Target, a bacterial PTS EIIA type-2 domain-containing protein: MEKWDRILHASNVLMDLKAQRNFDAIRELASVLTDDGIVPDQKRFLADLIQREQQASTGIGKGVAVPHTHEDTIDRQLLAIGISQEGVDFASPDGAPVHIVALLATPRKHQKLHMELLAALSRLLQHEEVRERLINAADSAEVVEIFRQKR

Starting minibinder: SVDDMSEGERAEFREELREQIEEAIRELREELAEDPDLTDEEKAEWVRNVAEFHYRVLDELFQ

All structures and binding outcomes here are computed predictions, and none comes from a laboratory measurement.

## Candidate 1: Phe53Leu

Phe53Leu, in the binder's second helix, is predicted to boost binding over the starting design. Phenylalanine lies against target Thr58, Ile60, Val66, His68 and Leu118, while leucine keeps the aliphatic partners Ile60, Val66 and Leu118. Binder Trp46 also gains target Val64 and Leu125, though binder His54 loses a hydrogen bond. The smaller hydrophobic side chain may let its neighbours settle more closely. This candidate becomes the reference, the design on which swaps are made and judged until another outperforms it.

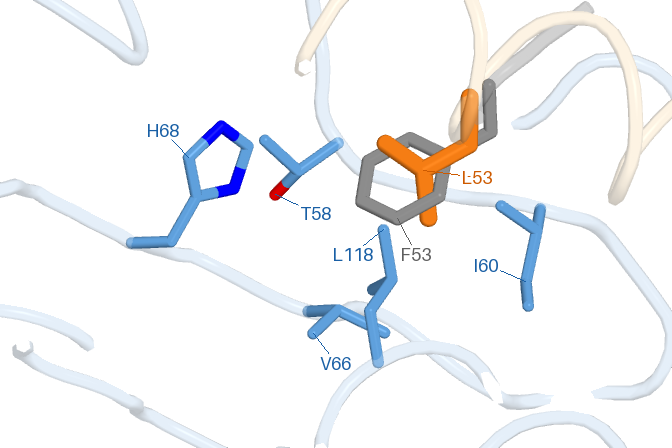
Phe53Leu beside target Ile60, Val66 and Leu118, with the old side chain gray, the new one orange and target residues blue. Here and below, any dashes link polar atoms that lie close in one sampled model; the text goes by what most predictions agree on, which may be fewer bonds.

## Candidate 2: Glu16Lys and Trp46Phe

Pairing Glu16Lys in the first helix with Trp46Phe in the second underperforms badly in silico. In the reference, Glu16 forms a salt bridge with target Lys112, and Trp46 spans target Ile60, Lys62, Val64, Ser122, Leu125 and Gln126. The candidate cannot be placed reliably on the target. Charge repulsion and a smaller ring are both plausible causes, but their effects cannot be separated.

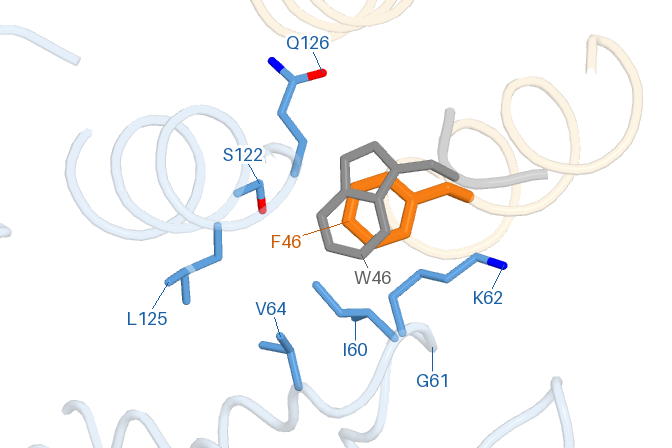
Trp46Phe among target residues including Ile60, Val64, Leu125 and Gln126.

## Candidate 3: Arg56Pro

Arg56Pro is predicted to diminish binding sharply. Arginine rests against target Ala56, whereas the proline variant has no dependable bound position. Proline lacks the backbone NH that a helix needs, so it probably distorts the second helix, which carries much of the interface.

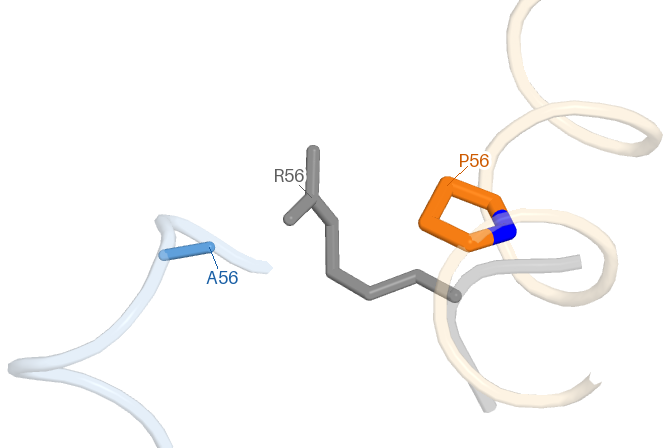
Arg56Pro overlaid on the reference's pose, near target Ala56.

## Candidate 4: Gln20Glu

With Gln20Glu in the first helix, predicted binding is essentially unchanged, and the reference stays. Glutamine only grazes target Lys112, Met115 and Glu116. Glutamate forms a salt bridge with Lys112 but also sits near the negative Glu116, so attraction and repulsion may cancel.

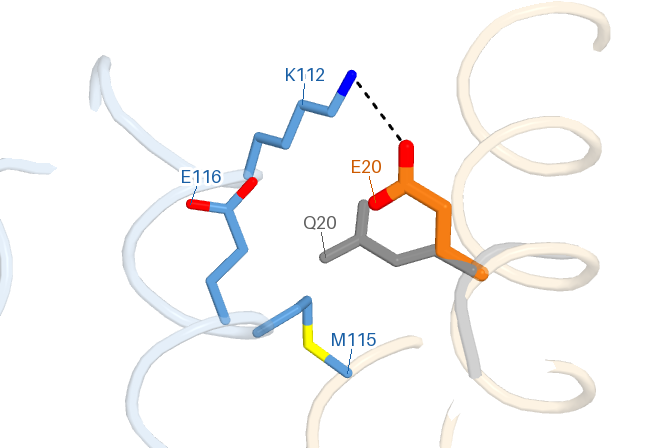
Gln20Glu with target Lys112, Met115 and Glu116.

## Candidate 5: Leu38Tyr and Leu53Val

The combination of Leu38Tyr, in the loop between the helices, and Leu53Val underperforms by a wide margin in silico. Leu38 has little contact, while tyrosine lies against target Lys62 and Glu128 and hydrogen bonds to target Arg131 and the backbone of Gln126 and Glu128. Val53 keeps target Ile60 but loses Val66 and Leu118. Poorer hydrophobic packing may outweigh the new polar contacts, although neither swap is tested alone.

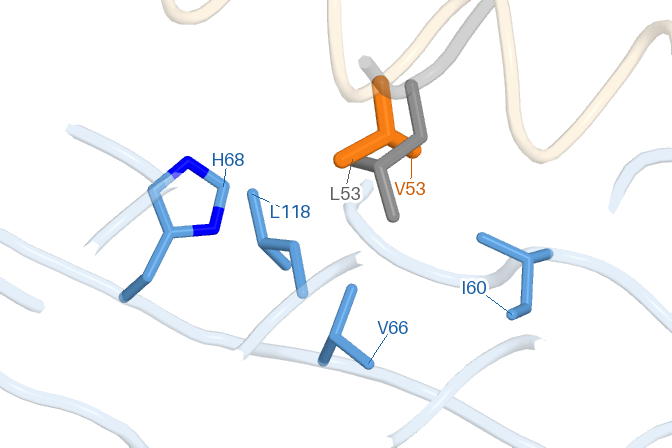
Leu53Val with target Ile60, Val66, His68 and Leu118.

## Candidate 6: Val50Thr

Val50Thr, in the second helix, performs on a par with the reference in silico and is not kept. Valine touches target Ser122, while threonine only skims Ser122 and Ile60. The side chains have similar shapes, which may explain why a hydroxyl is tolerated.

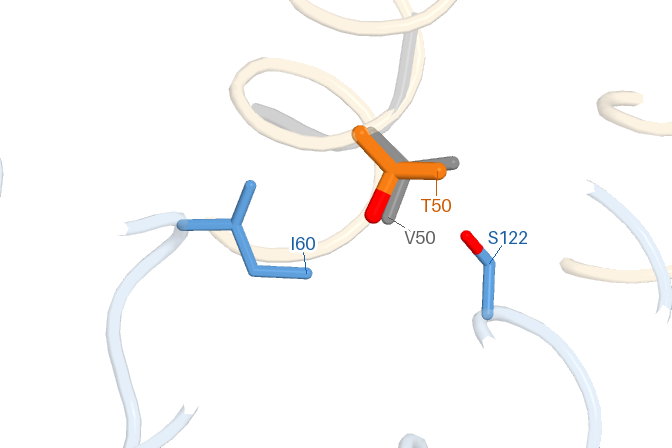
Val50Thr near target Ile60 and Ser122.

## Candidate 7: Asp3Tyr and Leu53Val

Together, Asp3Tyr near the binder's N terminus and Leu53Val are predicted to diminish binding greatly. Tyrosine replaces a salt bridge to target Arg108 with simple packing. Val53 still reaches target Ile60, Val66 and Leu118 this time, but binder Val2, Leu28 and Leu61 lose target Gln111, Ser122 and His114, respectively, as they also do in candidate 5. The shared valine, shorter than leucine and less suited to a helix, is the natural suspect, though the lost salt bridge may contribute.

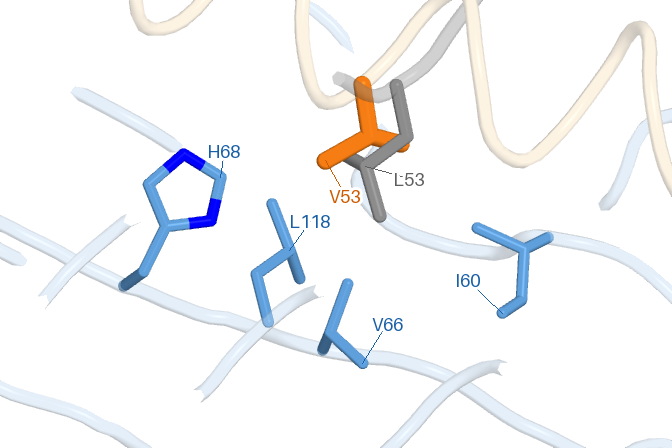
Leu53Val facing target Ile60, Val66, His68 and Leu118.

## Candidate 8: Leu61Thr

Leu61Thr, near the end of the second helix, makes little difference to predicted binding and is set aside. Leucine contacts target His70, Gln111, His114 and Met115. Threonine keeps Gln111 and hydrogen bonds to His70, so at this partly polar site a hydrogen bond may make up for lost packing.

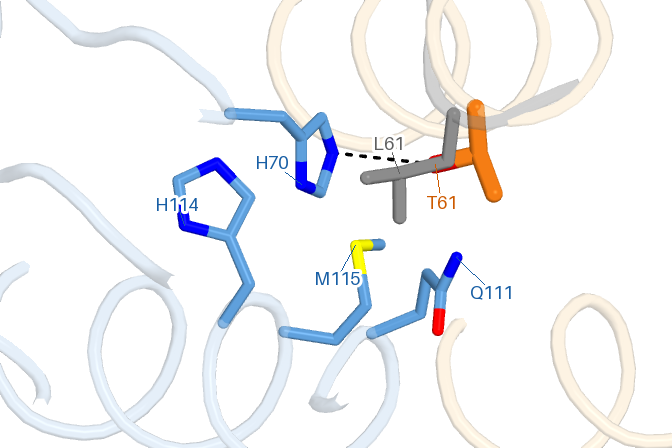
Leu61Thr with target His70, Gln111, His114 and Met115.

## Candidate 9: Gln63Trp

At the binder's C terminus, Gln63Trp underperforms the reference in silico. Glutamine brushes target Arg52 and Arg108, and tryptophan merely brushes Arg108. The contacts do not explain the decline, though the large ring evidently finds no pocket.

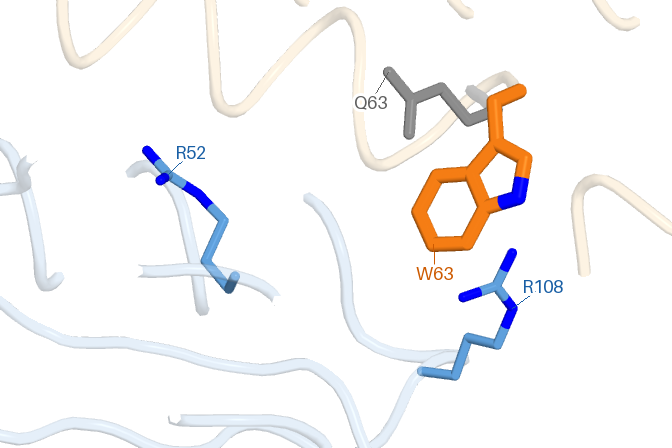
Gln63Trp near target Arg52 and Arg108.

## Candidate 10: Leu58Tyr

Leu58Tyr, in the second helix, is predicted to diminish binding substantially. Leucine has only marginal contact with target Met115, and tyrosine has no consistent target partner. Elsewhere, binder Leu61 loses target His114 and Met115, and binder Leu28 shifts from target Ser122 to Arg123. The effect may be indirect, with the bulky ring disturbing how the binder's helices fit together.

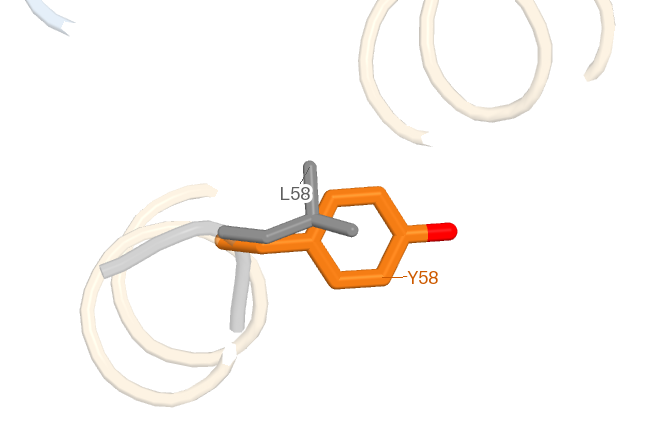
Leu58Tyr, with no target residue close enough to be drawn.

## Candidate 11: Asp35Asn

Asp35Asn, in the connecting loop, outperforms the reference in silico. Aspartate hardly reaches target His127, whereas asparagine hydrogen bonds to the side chain and backbone of target Gln126. Binder Asp37 also gains a hydrogen bond to the backbone of target Glu128. Unlike a carboxylate, the amide can donate hydrogen bonds, which probably helps anchor the loop, and removing a negative charge near Glu128 may help too. This candidate becomes the reference.

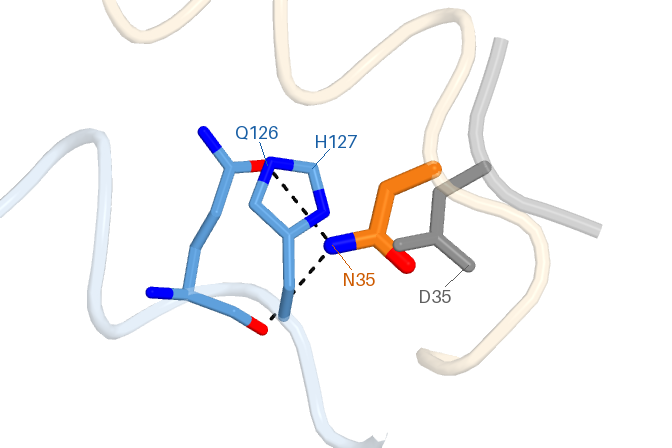
Asp35Asn beside target Gln126 and His127.

## Candidate 12: Val57Arg and Leu61Ile

Val57Arg and Leu61Ile, a turn apart in the second helix, are jointly predicted to boost binding. Valine sits against target His68, His114, Met115 and Leu118. Arginine keeps His114 and Met115 and extends to hydrogen bond with target His70 and Gln111. Ile61 retains Gln111 but gives up His70, and binder Glu60 loses contacts with target Arg52 and His68. Arginine's long stem and polar tip seem suited to this mixed surface, but the gain belongs to the pair. Both swaps enter the reference.

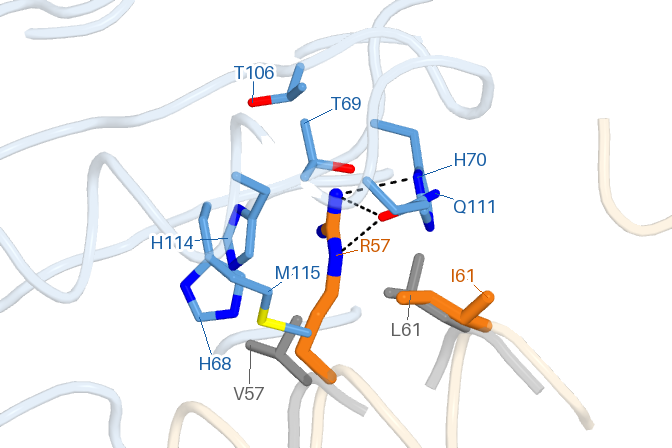
Val57Arg and Leu61Ile with target residues including His70, Gln111, His114 and Met115.

## Candidate 13: Asn35Tyr

In silico, Asn35Tyr underperforms severely. Tyrosine leans on target His127 and gives up asparagine's hydrogen bonds to target Gln126, while binder Asp37 loses its hold on target Glu128. Ring packing appears to be a poor substitute for the loop's polar contacts.

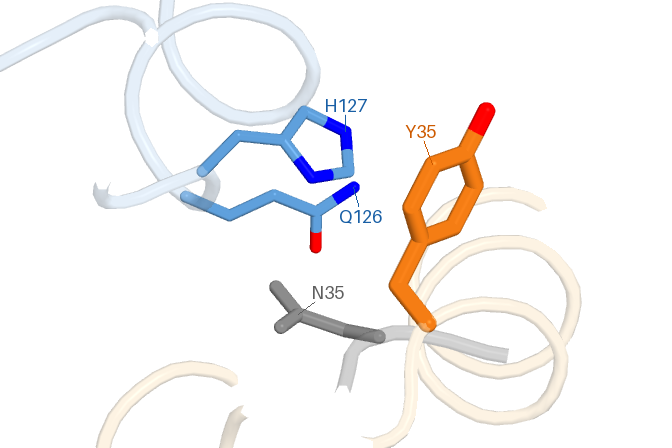
Asn35Tyr beside target Gln126 and His127.

## Candidate 14: Trp46Phe and His54Tyr

Combining Trp46Phe and His54Tyr in the second helix is predicted to diminish binding. Phenylalanine keeps target Ile60 and Gln126 but loses Lys62, Val64, Ser122 and Leu125, along with tryptophan's hydrogen bond to the Ser122 backbone. Tyr54 preserves histidine's packing against target Met115 and Leu118 and adds hydrogen bonds to the backbone of Met115 and Ala119. The smaller ring at 46 is the likelier cause, consistent with candidate 2, though neither candidate isolates it.

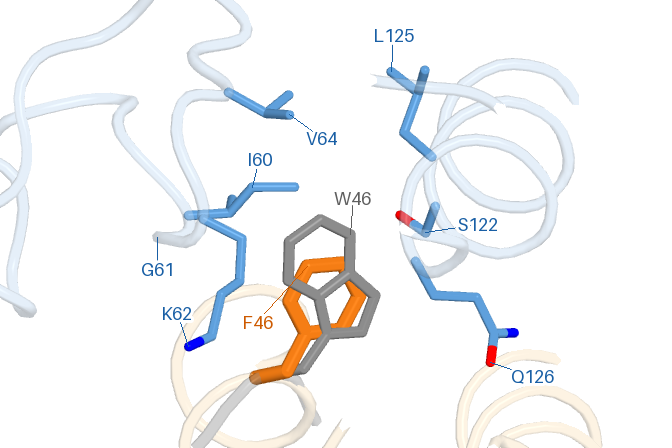
Trp46Phe with target residues including Ile60, Lys62, Ser122 and Gln126.

## Candidate 15: Glu31Asp and Asp37Glu

Glu31Asp in the first helix and Asp37Glu in the loop leave predicted binding about level, so the reference stands. Asp31 keeps the salt bridge to target Arg123 but no longer packs against it. Glu37 keeps target Glu128 and adds contacts with His127 and the backbone of Glu129, while binder Leu38 loses target Lys62. Both swaps preserve charge and the main partner, which may matter more here than length.

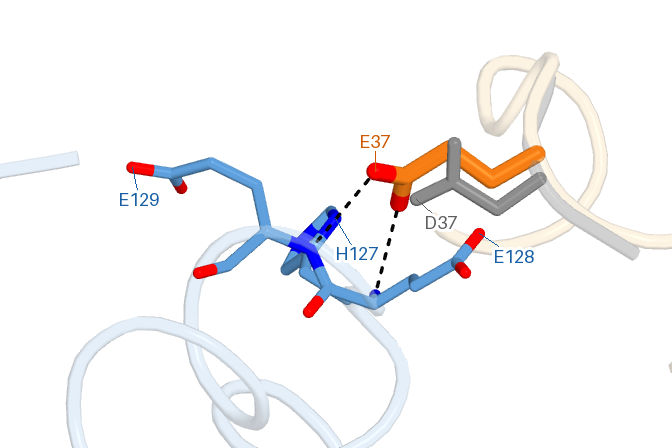
Asp37Glu with target His127, Glu128 and Glu129.

## Candidate 16: Phe13Ser

Phe13Ser, in the first helix, roughly matches the reference in silico and is not carried forward. Phenylalanine only skirts target Gln111 and Lys112, and serine makes no lasting contact, suggesting a peripheral position. Binder Arg57 also loses target His70, so that particular contact may be dispensable.

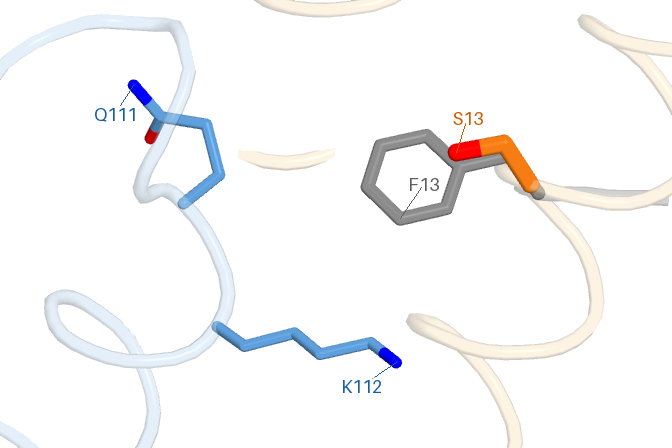
Phe13Ser near target Gln111 and Lys112.

## Candidate 17: Asn35Val

The loop swap Asn35Val is predicted to diminish binding steeply. Valine scarcely meets target His127, and its side chain cannot hydrogen bond to target Gln126. Binder Asp37 again loses its bond to the backbone of target Glu128. Since small valine and large tyrosine both fare poorly, the missing amide is a likelier explanation than size.

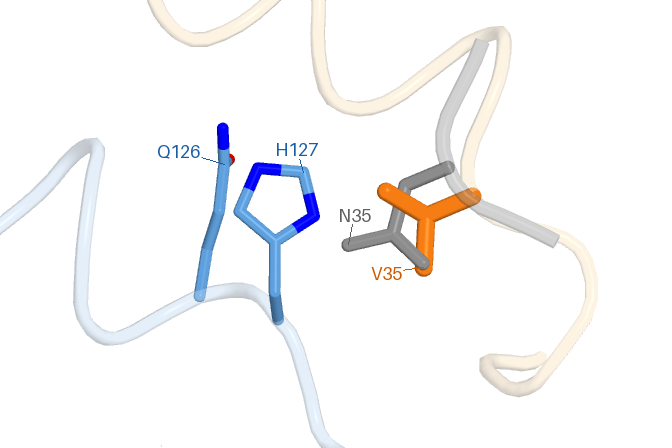
Asn35Val beside target Gln126 and His127.

## Candidate 18: Asp37Glu

On its own, Asp37Glu has no appreciable effect on predicted binding and is not adopted. As in candidate 15, glutamate adds packing against target His127 and a hydrogen bond to the backbone of target Glu129. It remains near the like charge of target Glu128, and binder Leu38 loses target Lys62, which may offset the gains.

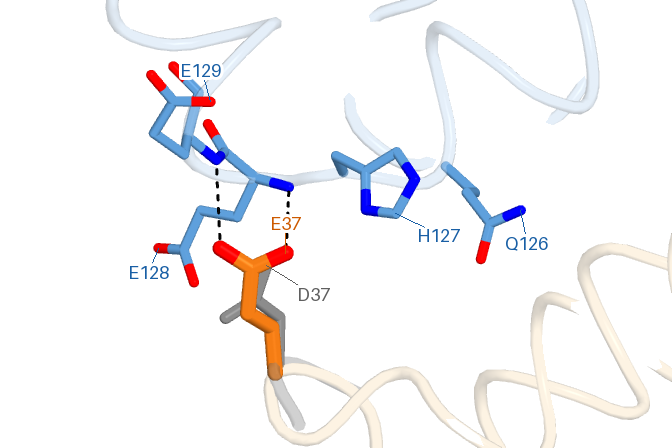
Asp37Glu with target Gln126, His127, Glu128 and Glu129.

## What the predictions favor

The best design overall is candidate 12, which carries Phe53Leu, Asp35Asn, Val57Arg and Leu61Ile. It far outperforms the starting design in silico, and its interface is predicted with confidence.

Final sequence: SVDDMSEGERAEFREELREQIEEAIRELREELAENPDLTDEEKAEWVRNVAELHYRRLDEIFQ

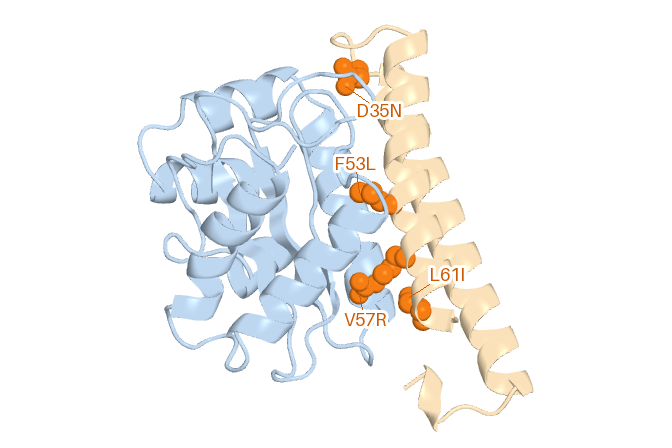
The whole final complex, with the target pale blue, the binder pale orange and side chains that differ from the start as orange spheres.

The predictions favor a hydrophobic centre on the binder's second helix. Leucine at 53 suits target Ile60, Val66 and Leu118 better than phenylalanine does, and tryptophan at 46 spans the surface from target Ile60 and Val64 to Leu125 and Gln126. Valine at 53 and phenylalanine at 46 look best avoided, although each appears only alongside another swap.

On either side of that centre, the predictions favor well-placed hydrogen bonds. The clearest case is binder Asn35 against target Gln126, where aspartate does worse and tyrosine and valine far worse. At the other end, binder Arg57 paired with Ile61 suits the surface around target Gln111, His114 and Met115. The first helix offers acidic side chains to basic ones, with binder Glu16 meeting target Lys112 and binder Glu27 and Glu31 meeting target Arg123, though their individual worth is untested.

Binder positions 13, 20, 31, 37, 50 and 61 tolerate the alternatives tried, and extra contacts alone do not ensure a predicted gain. The predictions disfavor proline at 56 within the helix, as well as bulky aromatics at 58 and 63, where the rings find little target surface to cover.